# Designing a minibinder against a YceI family protein

The target is a YceI family protein from Bacteroidota.

Target sequence: MKIRIIALIVMSMAIQSLMAQKYVTKTGRIRFYSDTPMEKIEGVNQQVNSAFDLATGQMVFKVLMKSFGFEKALMQEHFNENYAESDKFPNAIFKGTVAGLQSIDFLKDGKHNVEVGGDLTIHGVTQKVKTTATLESRGGKIIGHAVFNVNPKDYGINIPTAVVKQIAETIEVTVDATYDKMN

Starting binder sequence: EEEEEDDDDSEEGKKKRKKRKKRKLRKELTQLMTQLKLAVKNAKKNGGKDLAKVKKYKKKVNKAYDAWAQFDFDDDDDEFEDKFFYFYLTYGP

Co-folded model of the target and the binder:
């Protein structure tokens, strides 16, 4: 190895600069909402793990399904046992890219519309998704917001038997994430 | 009757198999991450040629992570996932 002390210092500085382009959260918020004639169902997860690279637009989410909270414990049980099958499929995963970042100066506070696209895996089934989102730069943080629809049938989510309540054909998903710069 | 399924069906047996499978998948994911790093390095040396290997290993890394991420994570898994997210932002998808 021909690495010298000066080369090690330069390599260390480059590594730190690369990390300064990356943003993370472990407290992202996902709300889903199902409005059916039989019942209005709302689940909120505030422990969502996500990382985002401002330079490349690369983005990842990991969502622990058992971290969704419901007003009624019985509804939470039904969600995990009958719909998500959370023991078998504990996590939803999104891996994708934010487009249009090159035209945005994130050193200045501001709010910008962007397009996010990638692979969303729920219930062990992967679908390509694409949605409009907003990214706001504020005080060195990045605040992401998106609202999009998910059809449970596209993810192989079956409603067991007639004794369980039916899920709406379309579930509204709201994502709110405040990212901090990775140190 | 009972011997062919007792160890396989017990809660402790199921937990042990899941832990073993999780550990095997994490080792596989680590190997694929190394192969993807090499494929990217080689593609850069060839002026951006040989992208088929990069694409192949991106698929394999993604599939391995998705399989591993379906297991219950302990603190050690959480630390590895932080490293994986850094890797993914650098080399993926």
């Amino acid at each position: 190895m021909k690495i010298r002390i000066i080369a090690l210092i330069v390599m260390s500085m480059a590594i730190q600069s690369l990390m300064a382009q990356k943003y993370v959260t472990k407290t992202g918020r996902i709300r889903f909402y199902s409005d059916t004639p039989m019942e209005k169902i709302e689940g909120v997860n505030q422990q969502v793990n996500s990382a985002f690279d401002l330079a490349t637009g690369q983005m990842v989410f990991k969502v622990l399904m058992k971290s969704f909270g419901f007003e009624k414990a019985l509804m939470q049980e039904h969600f995990n046992e009958n719909y998500a099958e959370s023991d078998k499929f504990p996590n939803a995963i999104f891996k994708g890219t934010v487009a249009g970042l090159q035209s945005i100066d994130f050193l200045k506070d501001g709010k910008h519309n962007v397009e996010v696209g990638g692979d969303l895996t729920i219930h062990g089934v992967t679908q390509k998704v694409k949605t409009t989102a907003t990214l706001e730069s504020r005080g060195g943080k990045i605040i992401g917001h998106a609202v999009f629809n998910v059809n449970p049938k596209d993810y192989g989510i079956n409603i067991p038997t007639a004794v369980v309540k039916q899920i709406a054909e379309t579930i509204e998903v709201t994502v709110d994430a405040t990212y901090d710069k990775m140190n | 009757e009972e011997e062919e399924e007792d160890d396989d069906d017990s809660e402790e047996g199921k937990k042990k198999r899941k832990k073993r499978k999780k550990r095997k998948l994490r080792k596989e994911l680590t190997q694929l991450m190394t192969q993807l790093k090499l494929a990217v390095k080689n593609a850069k040396k060839n002026g951006g040629k040989d992208l088929a290997k990069v694409k192949k290993y991106k698929k394999k890394v993604n599939k391995a992570y998705d399989a591993w991420a379906q297991f219950d994570f302990d603190d050690d898994d959480d630390e590895f996932e932080d490293k994986f997210f850094y890797f993914y932002l650098t080399y993926g998808p």

Every structure and every change in binding described here comes from computation, with nothing measured experimentally.

## 1. Y65L and F85N

With Y65L and F85N in the binder, predicted affinity falls sharply. In the starting design, Y65 in helix 3 rests against target I93, while F85 in helix 4 covers target N49, A51 and V60. The variant cannot be placed reliably on the target. Losing both aromatic rings probably costs nonpolar contact, though their effects cannot be separated.

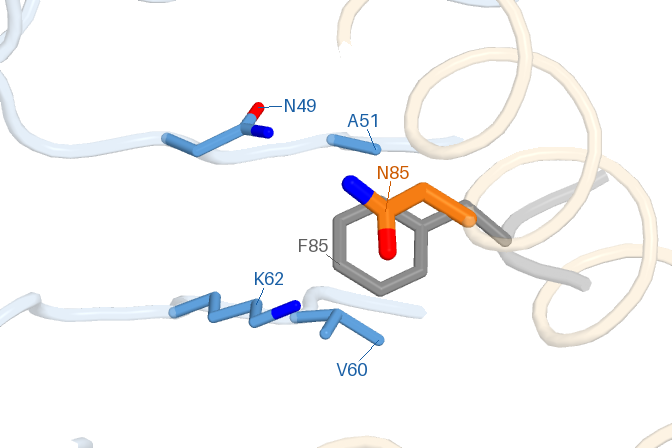
F85N near target N49, A51, V60 and K62, with the old side chain gray, the new one orange and target residues blue. In every panel, a dashed line is a polar contact in that particular model; only those that persist from model to model count as bonds in the text.

## 2. E81K, F85L and L89Y

Together, E81K, F85L and L89Y are predicted to diminish binding. All lie in helix 4, where E81 forms a salt bridge with target K62 and L89 nestles among target K22, A51, F52, D53 and Q58. The new pose is uncertain, so charge reversal, a smaller residue at 85 and crowding at 89 all remain possible causes.

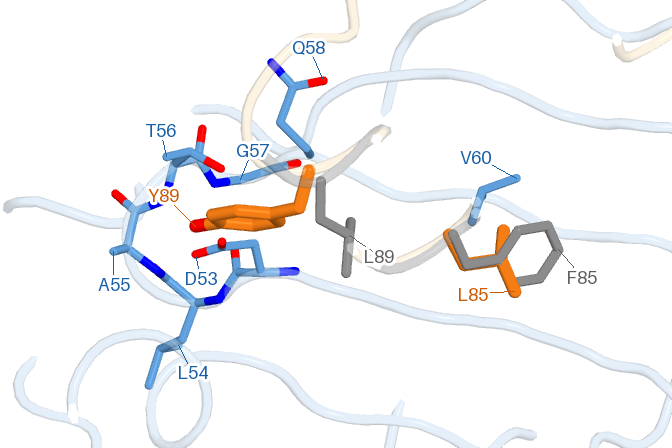
L89Y and F85L, overlaid on the earlier pose, with target D53 through Q58 and V60.

## 3. E81R

E81R leaves predicted affinity about level and is not kept. Arginine retains the hydrogen bond to target N49 but leaves target K62 for K26. The binder shifts, and its N62 and D66 switch from target K95 to K62, which may compensate for the lost salt bridge.

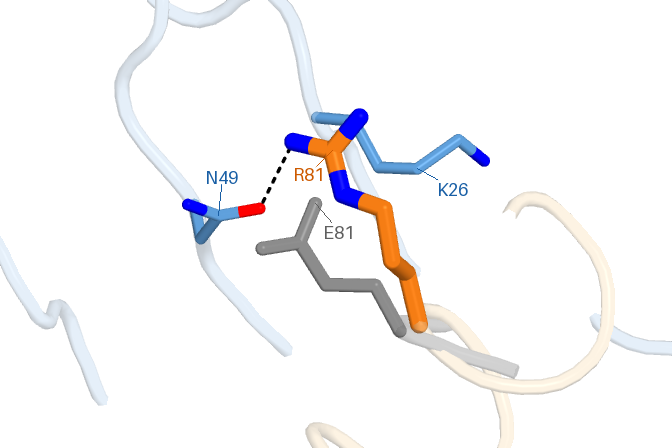
E81R with target K26 and N49, the old binder superimposed on the new pose.

## 4. A69S

A69S makes the binder far less likely to bind, by the model. A69, in helix 3, meets target N91 through a backbone hydrogen bond. Serine could offer the same bond, yet no dependable pose emerges. Its hydroxyl may suit this spot poorly, or its lower helix propensity may matter.

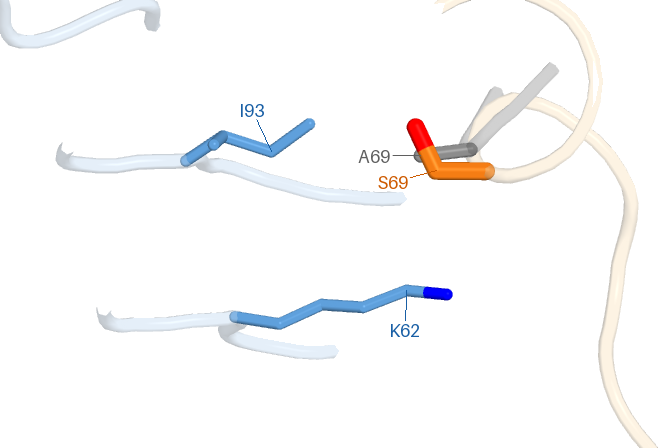
A69S beside target K62 and I93.

## 5. K18T and Y65Q

Predicted affinity falls steeply with K18T and Y65Q. Binder K18, in helix 2, only grazes target D87, and the variant's placement is unresolved. Removing the Y65 ring from target I93 is the likelier cause, though it is not tested alone.

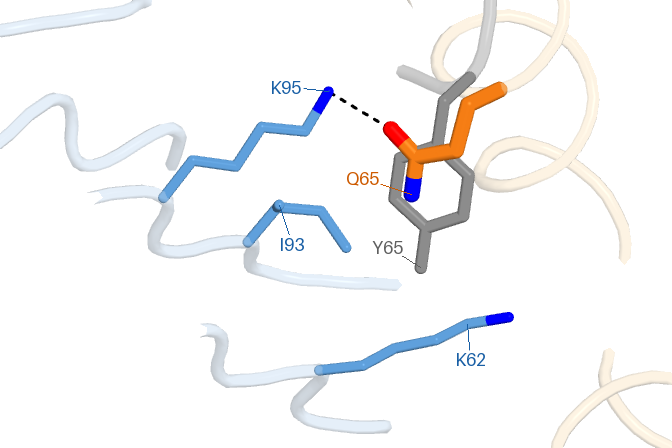
Y65Q with target K62, I93 and K95.

## 6. L89A

L89A is predicted to diminish binding greatly. The leucine fills a site around target A51, F52 and Q58, and without it the model finds no convincing complex. Alanine is probably too short to fill that space.

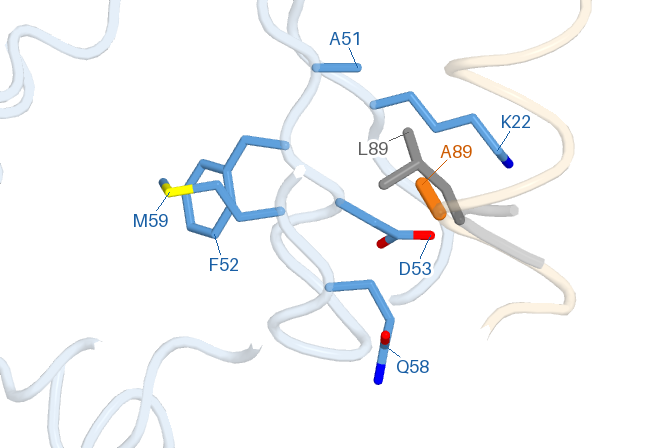
L89A among target K22, A51, F52, D53, Q58 and M59.

## 7. K45A and N62S

With K45A and N62S, predicted affinity rises sharply. Position 45, in helix 2, has no lasting contact with the target before or after. In helix 3, S62 hydrogen-bonds to target K95 just as asparagine does. The contacts do not explain the gain, and both substitutions are carried forward in the best design so far.

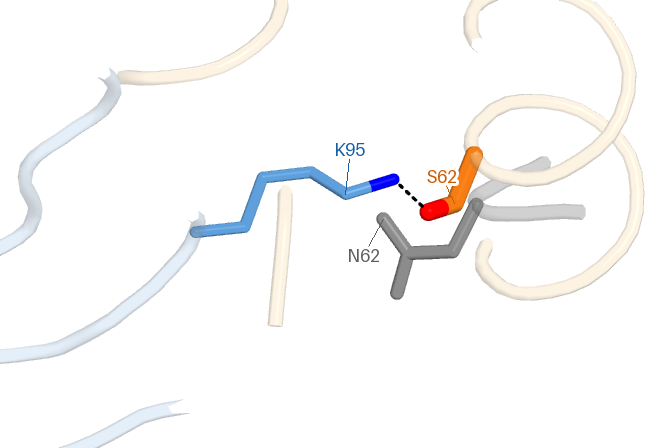
N62S next to target K95.

## 8. F85K and P93K

The variant with F85K and P93K is much less likely to bind, by the model. Binder P93, at the chain's end, makes a backbone hydrogen bond with target Q58. No trustworthy pose remains, plausibly because lysine brings charge to the nonpolar patch at target A51 and V60, near target K62.

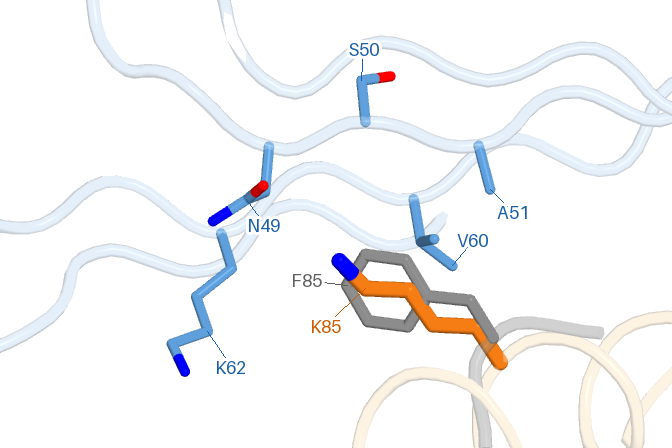
F85K with target N49, S50, A51, V60 and K62.

## 9. F85Y and L89M

Combining F85Y with L89M is predicted to diminish binding severely. Both lie on the helix 4 face that meets target A51. One adds a hydroxyl and the other swaps a branched side chain for a flexible one, but without a reliable pose neither can be singled out.

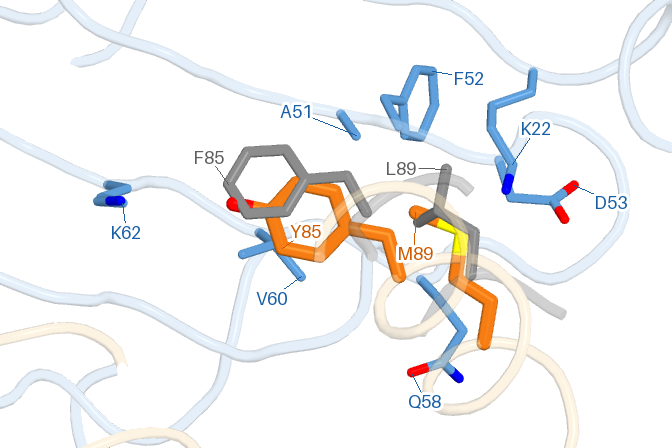
L89M and F85Y with target K22, A51, F52, D53, Q58, V60 and K62.

## 10. A69V, Q70M and L89I

Predicted affinity falls a long way with A69V, Q70M and L89I. V69 adds contact with target N91 and I93, M70 in helix 3 moves from target P90 to F89, and I89 keeps leucine's neighbors while reaching target M59. However, binder Y65 leaves target I93, and binder E81 loses its bonds to target N49 and K62. The β-branched side chains may disturb how the helices sit.

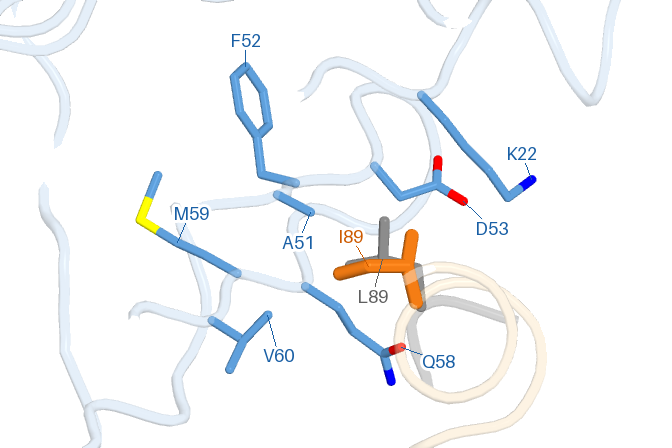
L89I among target K22, A51, F52, D53, Q58, M59 and V60.

## 11. G92K

G92K is predicted to boost binding. In the binder's terminal loop, glycine just brushes target Q58, whereas lysine lies against target T56. Binder L89 gains a backbone hydrogen bond to T56 and contact with target M59 and V60, while binder F85 leaves target N49 and S50, and binder S62 loses its backbone bond to target K95. The end of helix 4 may be better seated, and G92K joins the best design so far.

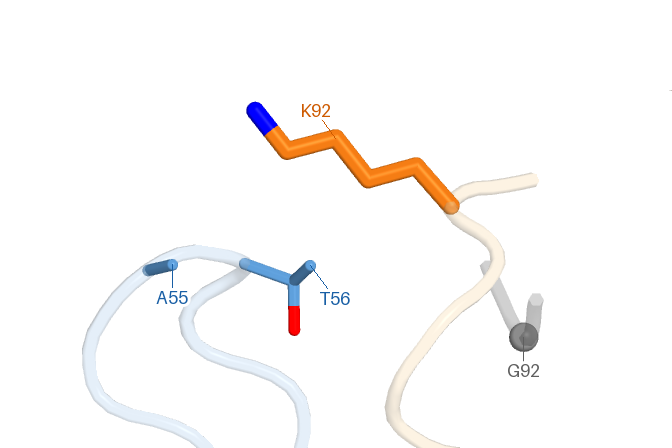
G92K with target A55 and T56, the old binder superimposed on the new pose.

## 12. D66K, D82E and L89S

By the model, D66K, D82E and L89S leave the binder far less likely to bind. D66 in helix 3 and D82 in helix 4 form salt bridges with target K95 and K26, respectively. The new pose is undetermined. Glutamate preserves the charge, so likelier causes are repulsion at 66 and a small polar residue at 89.

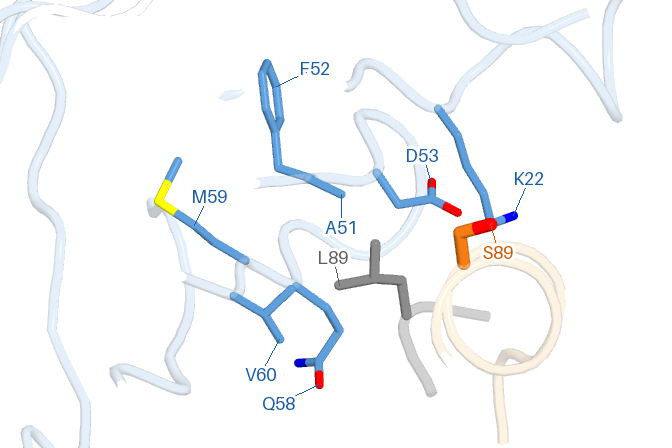
L89S, overlaid on the earlier pose, with target K22, A51, F52, D53, Q58, M59 and V60.

## 13. Y65K, D66Y and K92R

Y65K, D66Y and K92R bring a large fall in predicted affinity, and the complex cannot be modelled with confidence. Helix 3 gives up both its ring against target I93 and its acidic partner for target K95. That probably matters more than the conservative change beside target T56.

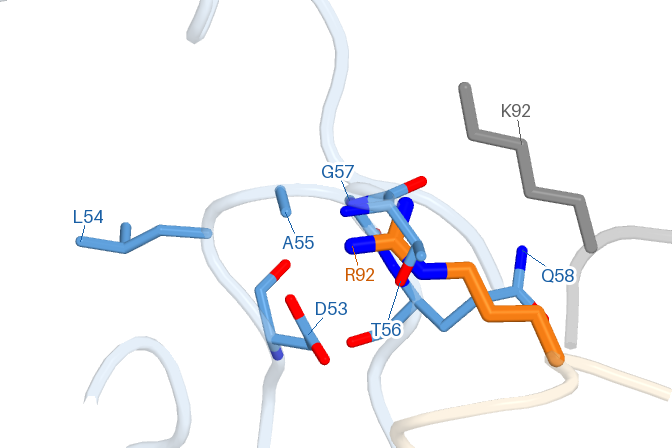
K92R, overlaid on the earlier pose, with target D53 through Q58.

## 14. Y86E

Predicted affinity falls with Y86E. Tyrosine, in helix 4, lies against target K22 and M182, but glutamate keeps only M182. Binder L89 also loses its hold on target T56, M59 and V60, while binder F85 and S62 recover earlier contacts. A broad ring seems to suit K22 better than an opposite charge does.

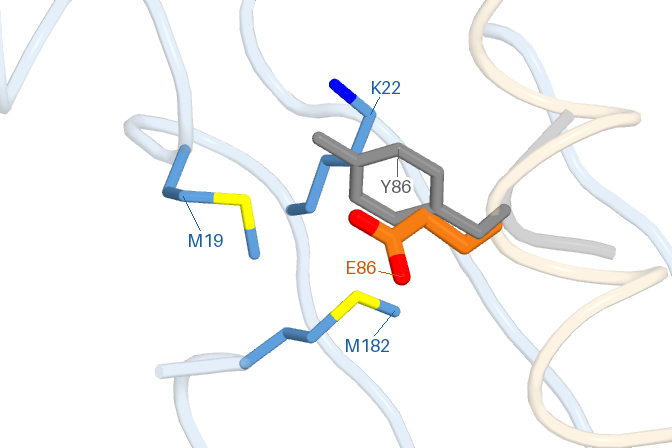
Y86E with target M19, K22 and M182.

## 15. D6E, F73D and Y86S

The combination of D6E, F73D and Y86S is predicted to diminish binding strongly. Position 6, in helix 1, makes no persistent target contact. Loop residue 73 trades ring contact with target K62 for a salt bridge, and S86 scarcely reaches target K22 and M182. Binder L89 again loses T56, M59 and V60 on the target. The new salt bridge apparently cannot offset the lost packing.

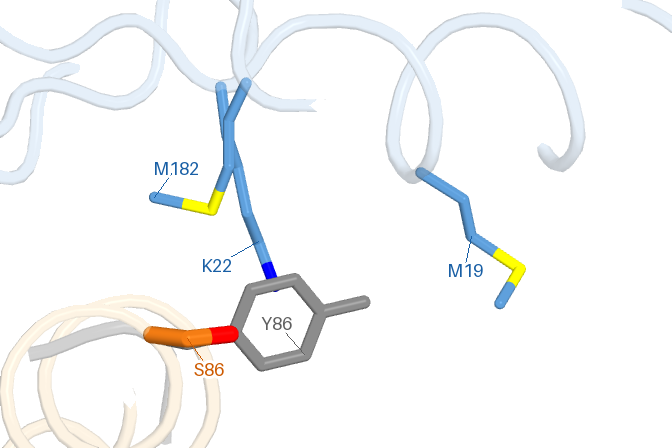
Y86S with target M19, K22 and M182.

## 16. F85Y and Y88F

With F85Y and Y88F, the binder is much less likely to bind, by the model. Both original helix 4 rings touch target V60, and Y88 also lies along target K95. Moving a hydroxyl from one ring to the other leaves no credible pose, and these contacts do not reveal why.

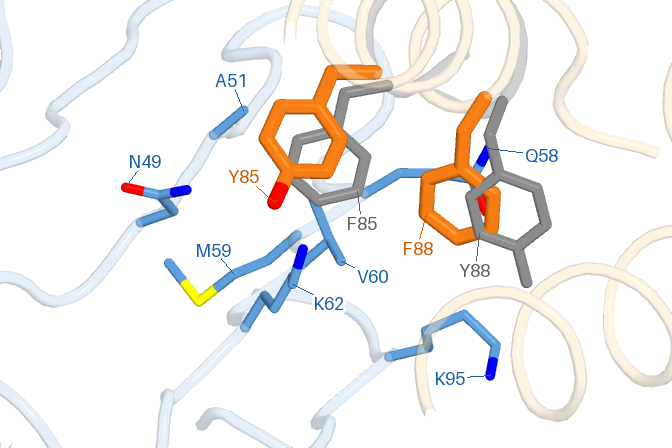
F85Y and Y88F with target N49, A51, Q58, M59, V60, K62 and K95.

## 17. D66A and Y88W

Predicted affinity falls heavily with D66A and Y88W, and the binder's position becomes uncertain. Both substitutions alter partners of target K95: alanine cannot form the salt bridge, and tryptophan may be too bulky between target K95 and V60.

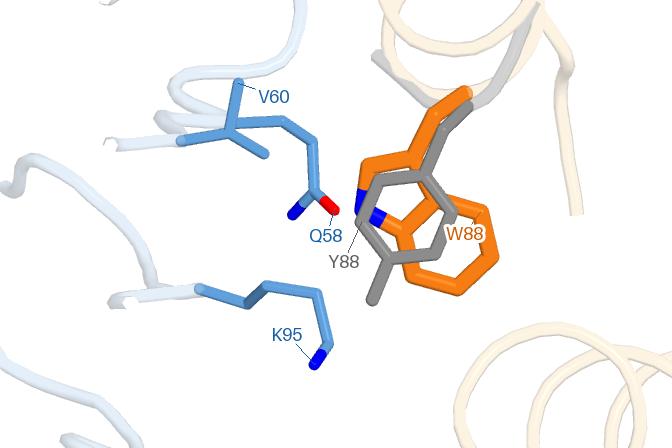
Y88W, overlaid on the earlier pose, with target Q58, V60 and K95.

## 18. D75G, F85Y and F87V

D75G, F85Y and F87V are predicted to boost binding, and all are kept. G75, in a loop, lightly touches target L64, while position 87 in helix 4 remains without regular target contact. Y85 reaches beyond target V60 to V24, A51 and M182, and hydrogen-bonds to target N49, a bond that binder E81 loses. Binder D72 replaces F73 against target K62, adding a salt bridge, and binder K58 hydrogen-bonds to target Q58. F85Y also appears in variants 9 and 16, so its effect may depend on its partners, and it cannot take sole credit.

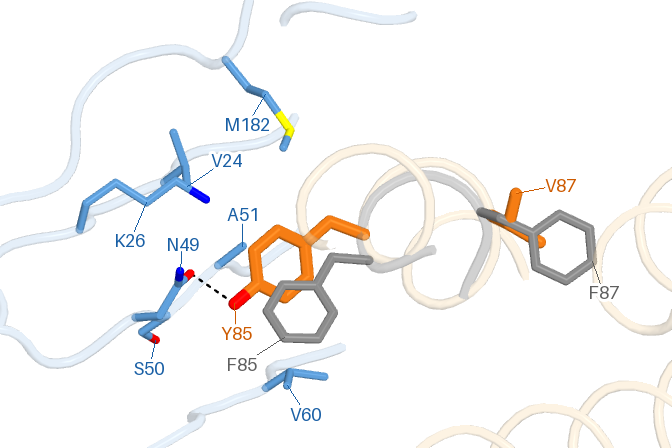
F85Y and F87V with target V24, K26, N49, S50, A51, V60 and M182.

## What the predictions favor

The best design overall is variant 18, carrying K45A, N62S, D75G, F85Y, F87V and G92K. Its modelled interface is confident, and its predicted affinity is far above that of the starting design.

Final binder sequence: EEEEEDDDDSEEGKKKRKKRKKRKLRKELTQLMTQLKLAVKNAKANGGKDLAKVKKYKKKVSKAYDAWAQFDFDGDDDEFEDKFYYVYLTYKP

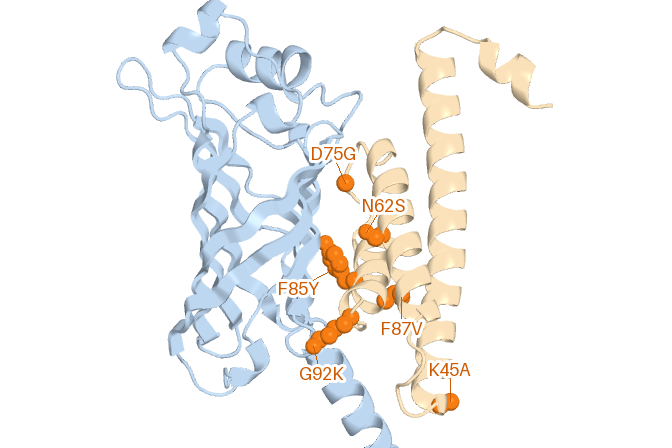
The final complex, with the target pale blue, the binder pale orange and side chains that differ from the start as orange spheres.

The predictions favor aromatic and aliphatic side chains laid across the target's strands by helices 3 and 4. Binder position 85 suits phenylalanine or, in the final setting, tyrosine over target A51 and V60. Leucine suits 89, beside target A51, F52 and Q58. Tyrosine is retained at 65 against target I93, at 86 against target K22 and M182, and at 88 against target V60 and K95. Single substitutions directly support L89, Y86 and alanine at 69, near target N91, while the evidence for the others comes from combinations.

Around this core, acidic binder residues pair with target lysines: D66 with K95, D72 and E81 with K62, and D82 with K26. Position 81 also tolerates arginine in the starting design. Binder S62 hydrogen-bonds to target K95, and lysine is favored over glycine at 92, beside target T56.

The predictions argue against shrinking binder L89, replacing the interface rings with small or charged residues, putting serine at 69 or removing the acid at 66. Even conservative changes at 88 and 89 appear only in variants predicted to bind much more weakly.